Fitting an antibody Fv to a Vibrio acyl-CoA synthetase

A surface that mixes opposite charges with exposed backbone poses a difficult chemical problem, because a binder must compensate each polar group for the water it displaces. This site on an acyl-CoA synthetase from Vibrio presented glutamates, neighboring lysines and a loop rich in hydroxyl groups, interspersed with nonpolar side chains.

Target sequence: MKKVTVLATALLLSSTAFASTQLNNSATSITTEGFATQEQAMNAGYTLMDEINQMTSSELAKKLPITAYTVSYNSVEVKDIEMHIEAFSKKRGEVQYRAVVDVDYQYESRDS

Starting antibody Fv: VH: QVQLVQSGAEVKKPGSSVKVSCKASGGTLRNYFVSWVRQAPGQGLEYLGEVFPYDGSTNYNKKFKGRVTITADKSTSTAYMELSSLRSEDTAVYYCARDGDSTTLQADALAYWGQGTMVTVSS VL: DVVMTQSPLSLPVTLGQPASISCRSSQSFSIEWRKIFFNWFQQRPGQSPRRLIYKVSNRDSGVPDRFSGSGSGTDFTLKISRVEAEDVGVYYCMQGLHEPYTFGQGTKLEIK

Every structure, gain, loss and neutral effect described here was computed rather than measured. Numbering runs sequentially along each chain. Antibody residues carry the label VH or VL, and unlabeled residues belong to the target.

In the starting model, VH Glu50 and VH Asp99 formed salt bridges with target Lys62, while VL Arg34 paired with Glu51. VH Tyr54 and VH Asp55 lay along the stretch from Thr70 to Asn74, and VL Phe37 rested against Lys63. This design was the first reference, meaning the best design so far, on which each round was built and against which it was judged.

Round 1 introduced VH Ala109Pro, which was predicted to be neutral. Neither residue at this CDR-H3 position made a lasting target contact, and the loop apparently tolerated the more rigid proline. The reference was unchanged.

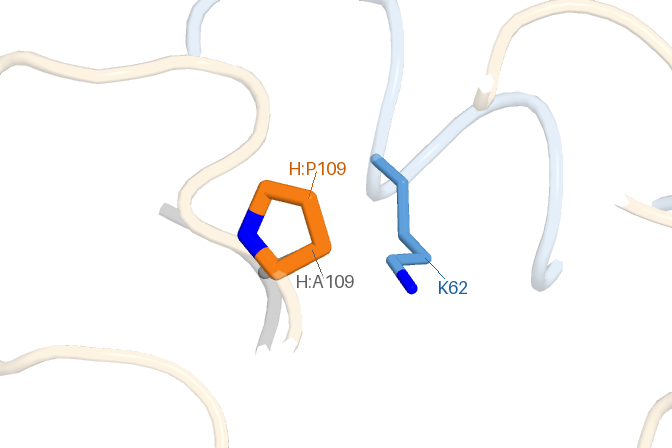
VH Ala109Pro is shown near target Lys62, with the old side chain gray, the new one orange and the target blue. Throughout, dashed lines are the polar contacts of just the one model drawn; the text goes by what most predictions agree on, which may be fewer bonds.

In round 2, VL Glu99Leu gave a predicted gain in binding. The CDR-L3 glutamate had lain against target Glu59, bringing negative charges together. Leucine preserved the packing without the charge, which probably relieved repulsion. Elsewhere, VH Thr58 and VH Asn59 gained contacts with Ser58, while VL Tyr101 lost its hydrogen bond to Lys62. This variant became the reference.

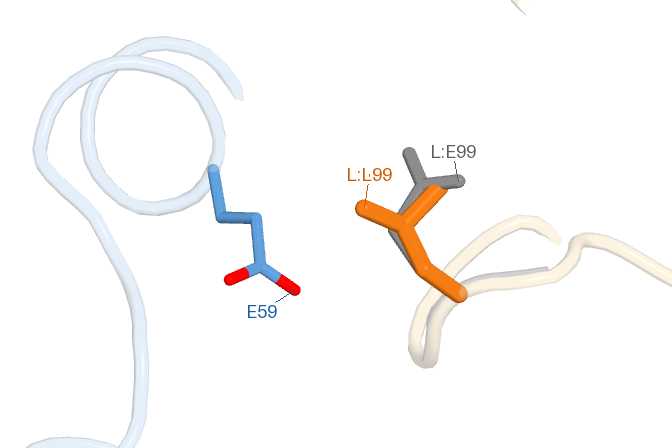
VL Glu99Leu is shown beside target Glu59.

VH Asp55Ser, in round 3, was predicted to impair binding severely. The CDR-H2 aspartate had hydrogen-bonded to the backbone of Tyr73 and Asn74, whereas serine held no persistent contact. A carboxylate is a good acceptor for backbone NH groups, and the shorter, neutral serine presumably could not fill that role. Aspartate was retained.

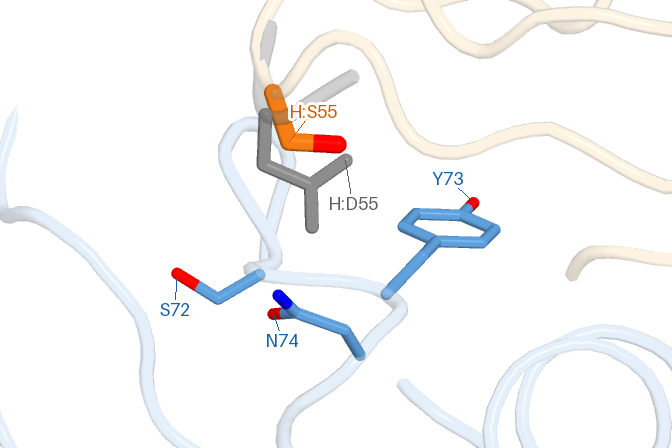
VH Asp55Ser is shown with target Ser72, Tyr73 and Asn74.

Round 4 combined VH Thr28Ser with VH Ser57Ala, and the pair was predicted to stabilize the complex. VH position 28 had no steady contact before or after. In CDR-H2, VH position 57 exchanged a hydrogen bond to Asn74 for packing against Tyr73, while VH Asp55 gained hydrogen bonds to Ser72 and Asn74. A methyl group beside the aromatic ring may have seated the loop better, although neither substitution was tested alone. Both entered the reference.

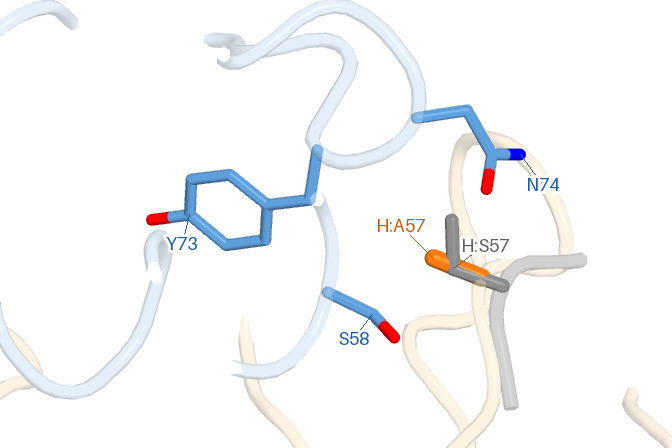
VH Ser57Ala is shown with target Ser58, Tyr73 and Asn74.

In round 5, VH Asp55His and VH Gln106Tyr produced a large predicted loss. Histidine still touched Ser72 but lacked the aspartate's hydrogen bonds. In CDR-H3, tyrosine spread across Lys62 through Pro65 but gave up the glutamine's bond to the Lys63 backbone. Broader packing seemingly did not repay the missing polar interactions, and the pair was discarded.

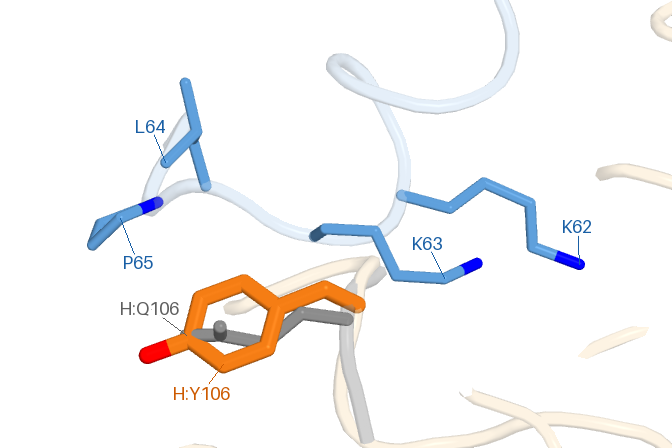
VH Gln106Tyr is shown with target Lys62, Lys63, Leu64 and Pro65.

Round 6 tested VH Asn31Tyr with VL Arg34Tyr, a combination predicted to be deleterious. The VH tyrosine leaned on Thr70, which asparagine had only grazed. The VL tyrosine, in CDR-L1, met Leu48 and replaced the salt bridge to Glu51 with a hydrogen bond. Losing the charge pair was a plausible cause, but the effects could not be separated. Neither substitution was kept.

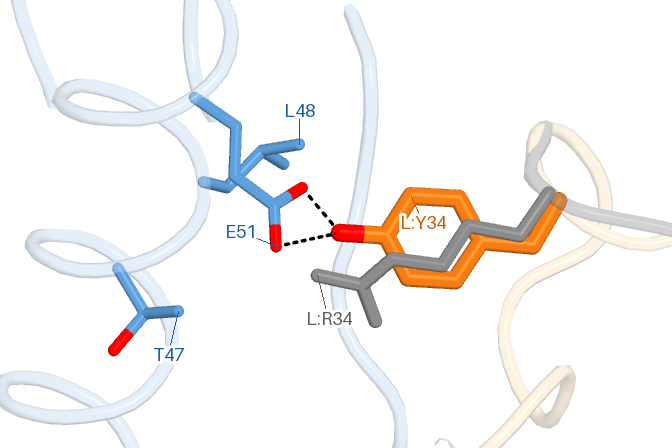
VL Arg34Tyr is shown with target Thr47, Leu48 and Glu51.

VH Asn31Thr and VL Phe37Tyr, in round 7, were predicted to destabilize the complex greatly. Threonine lost the asparagine's faint contact with Tyr69 and Thr70. The VL tyrosine stayed against Lys63 and added a hydrogen bond to the Lys62 backbone. These contacts did not explain so large a loss. The reference stood.

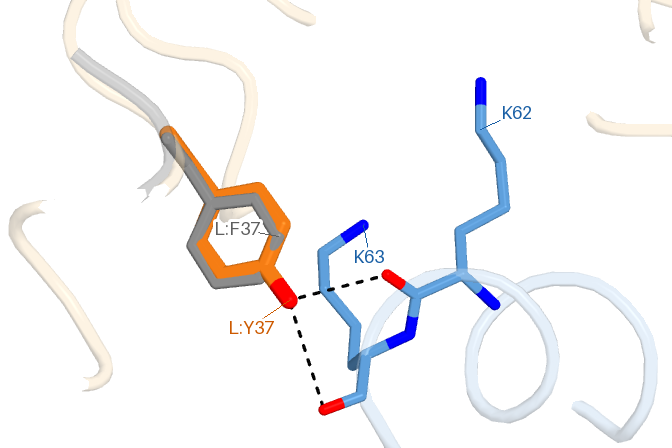
VL Phe37Tyr is shown beside target Lys62 and Lys63.

Round 8 paired VH Asp55Asn with VL Ser30Asp and gave a large predicted loss. Although similar in shape to aspartate, asparagine only brushed Val71 through Asn74, and the hydrogen bonds disappeared. The new VL aspartate pressed a negative charge against Glu33, which serine had scarcely reached. Either the lost bonds or the repulsion could have contributed, and both substitutions were dropped.

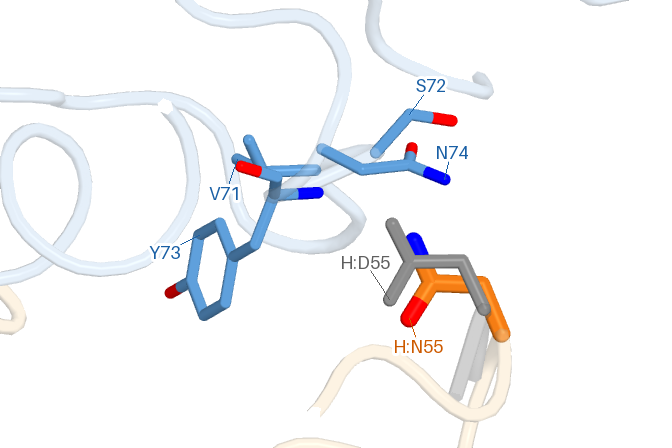
VH Asp55Asn is shown with target Val71, Ser72, Tyr73 and Asn74.

In round 9, VH Phe33Ala was predicted to improve binding. The CDR-H1 phenylalanine had contacted Ala61, Lys62 and Tyr73, whereas alanine merely skimmed Lys62. However, VH Leu105 now packed against Ile66 and formed a backbone-to-backbone hydrogen bond with it, and VH Asp55 settled against Tyr73, though its own backbone bond to Asn74 was lost. The bulky ring may have hindered the approach of neighboring loops. The alanine variant became the reference.

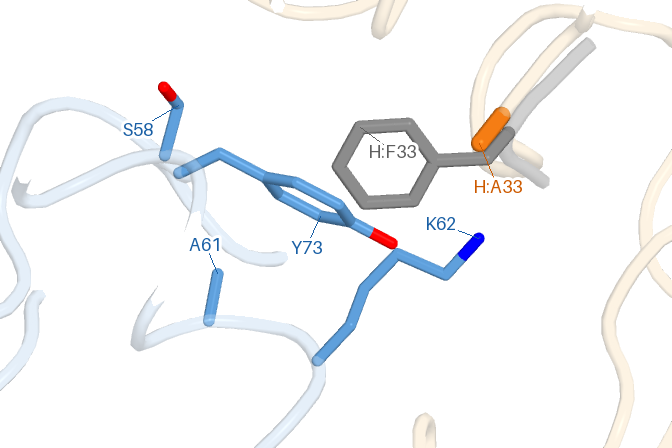
VH Phe33Ala is shown with target Ser58, Ala61, Lys62 and Tyr73.

VH Gln106Asn, in round 10, left predicted binding essentially unchanged. The shorter amide kept the hydrogen bond to the Lys63 backbone but no longer lay against Leu64 or Pro65, suggesting that this packing was dispensable. Glutamine remained in the reference.

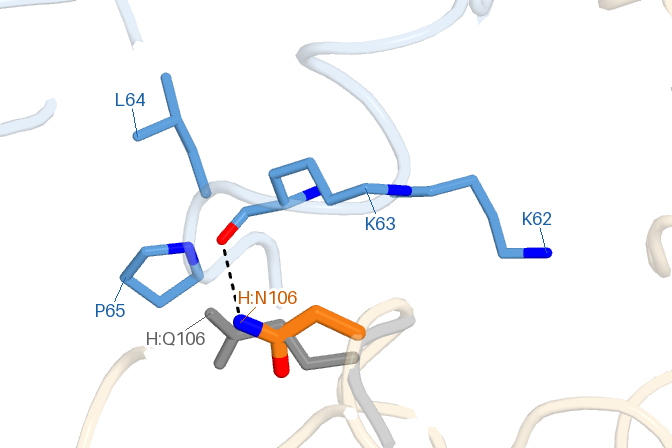
VH Gln106Asn is shown with target Lys62 through Pro65.

Round 11 introduced VH Ala109Ser and VL Phe37Leu, which together were predicted to be strongly deleterious. Serine, like alanine, hardly reached Lys62, and leucine still contacted Lys63. Elsewhere, hydrogen bonds from VH Asp55 to Asn74 and from VH Leu105 to Ile66 were lost. Taken with round 7, the result hinted at a preference for VL Phe37, though neither round isolated it and the local contacts offered little explanation. The pair was rejected.

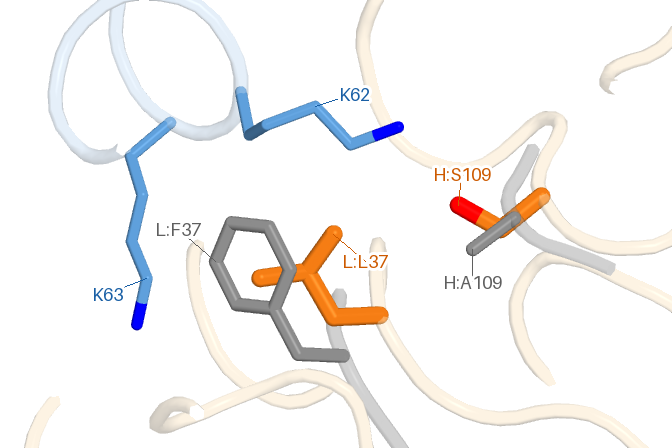
VL Phe37Leu and VH Ala109Ser are shown with target Lys62 and Lys63.

In round 12, VH Asn31Leu with VH Asp55His was predicted to impair binding sharply. Leucine stayed against Tyr69 and Thr70, losing a hydrogen bond to Thr70 while its backbone gained one to Tyr73. Histidine bonded to the backbone of Val71 and Ser72 instead of Tyr73 and Asn74, and neighboring VH Tyr54 lost packing. The relocated bonds were apparently poor replacements, and neither substitution was carried forward.

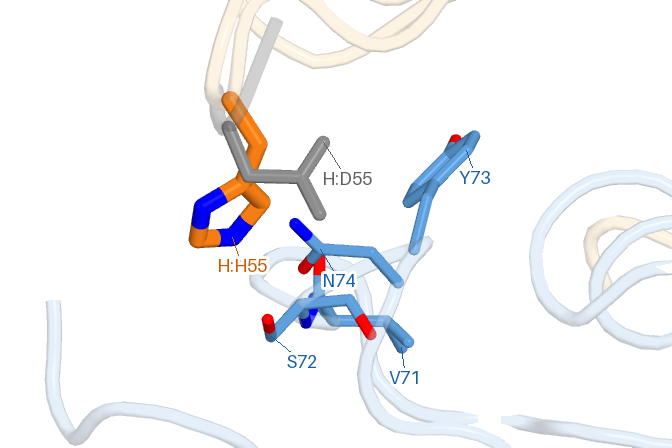
VH Asp55His is shown with target Val71 through Asn74.

Round 13 tested VH Asp55Tyr alone, giving a predicted loss. The ring lay on Val71 and Ser72, which VH Tyr54 ceased to pack against, and it reproduced none of the aspartate's hydrogen bonds. Its packing may explain why the penalty was milder than for serine. Aspartate again stayed.

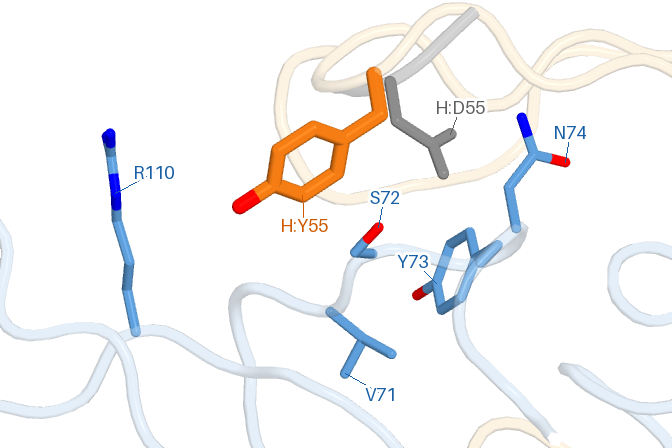
VH Asp55Tyr is shown with target Val71 through Asn74 and Arg110.

VH Tyr54Ser and VL Ser30Tyr, in round 14, were predicted to destabilize the complex. In VH, aromatic packing across Thr70, Val71 and Ser72 gave way to a hydrogen bond to the Val71 backbone. In VL, a hydrogen bond to Glu33 gave way to packing. Either exchange might have been costly, and the reference was retained.

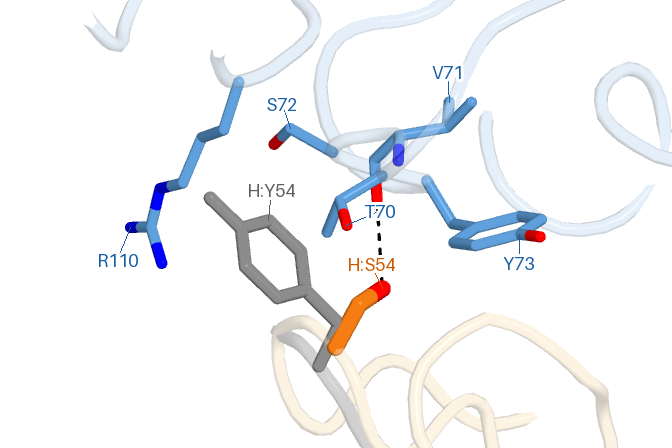
VH Tyr54Ser is shown with target Thr70 through Tyr73 and Arg110.

Round 15 combined VH Phe52Ile and VH Thr58Met, with a neutral predicted effect. Isoleucine maintained contact with Tyr73 but not Lys62. VH position 58 bonded to target Ser58 through its own backbone, which probably made its side chain less important. Neither CDR-H2 substitution was adopted.

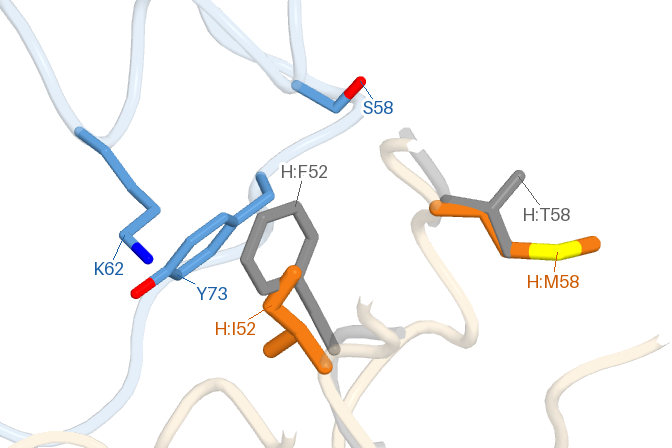
VH Phe52Ile and VH Thr58Met are shown with target Ser58, Lys62 and Tyr73.

In round 16, VH Thr104Phe and VL Ile36Ser brought no appreciable predicted change. Phenylalanine rested on Thr67, which threonine had only grazed, but adjacent VH Leu105 lost its contacts with Ile66, so the effects may have offset each other. VL position 36 made no lasting contact in either form. The pair was not kept.

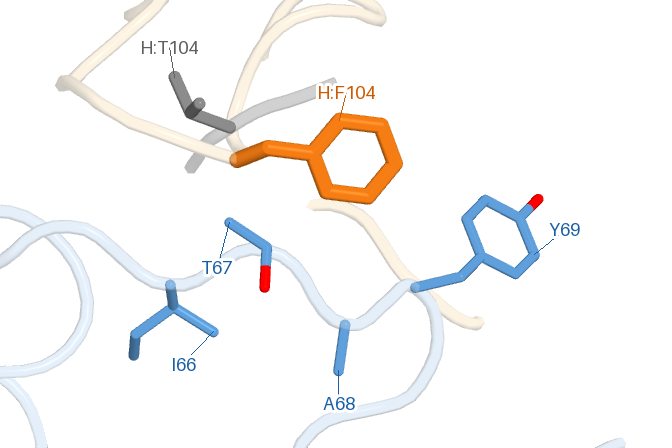
VH Thr104Phe is shown with target Ile66, Thr67, Ala68 and Tyr69.

The best design overall was the reference established in round 9, carrying VH Thr28Ser, VH Phe33Ala, VH Ser57Ala and VL Glu99Leu. It showed a large predicted gain over the start, and its interface was modeled with confidence.

Final design: VH: QVQLVQSGAEVKKPGSSVKVSCKASGGSLRNYAVSWVRQAPGQGLEYLGEVFPYDGATNYNKKFKGRVTITADKSTSTAYMELSSLRSEDTAVYYCARDGDSTTLQADALAYWGQGTMVTVSS VL: DVVMTQSPLSLPVTLGQPASISCRSSQSFSIEWRKIFFNWFQQRPGQSPRRLIYKVSNRDSGVPDRFSGSGSGTDFTLKISRVEAEDVGVYYCMQGLHLPYTFGQGTKLEIK

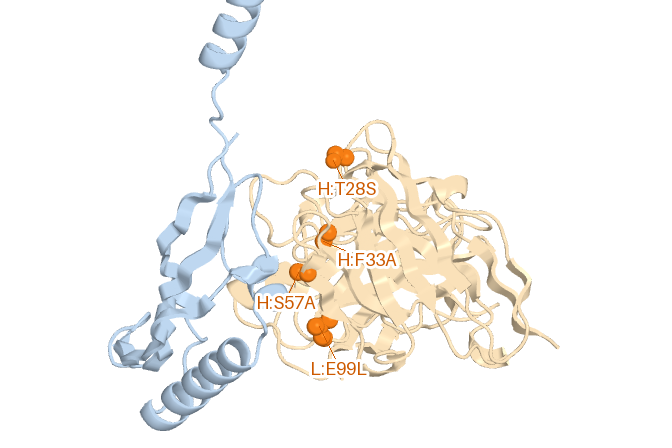
The whole final complex is shown with the target pale blue, the antibody pale orange and the side chains that differ from the start as orange spheres.

For this target, the predictions most clearly favored aspartate at VH position 55, hydrogen-bonded along Ser72 through Asn74. Every variant that replaced it fared worse. They also favored small alanine over phenylalanine at VH position 33, uncharged leucine at VL position 99 opposite Glu59, and, as part of a pair, alanine at VH position 57.

The modeled interface further rested on acidic VH Glu50 and VH Asp99 at Lys62 and on nonpolar VL Ile31 and VL Trp33 at Leu48, none of which was varied. Paired substitutions suggested keeping the positive charge of VL Arg34 at Glu51 and the aromatic rings of VH Tyr54 and VL Phe37, while either amide at VH position 106 served the Lys63 backbone. The predictions argued against placing acids beside the target's glutamates and against trading well-placed hydrogen bonds or salt bridges for additional bulk.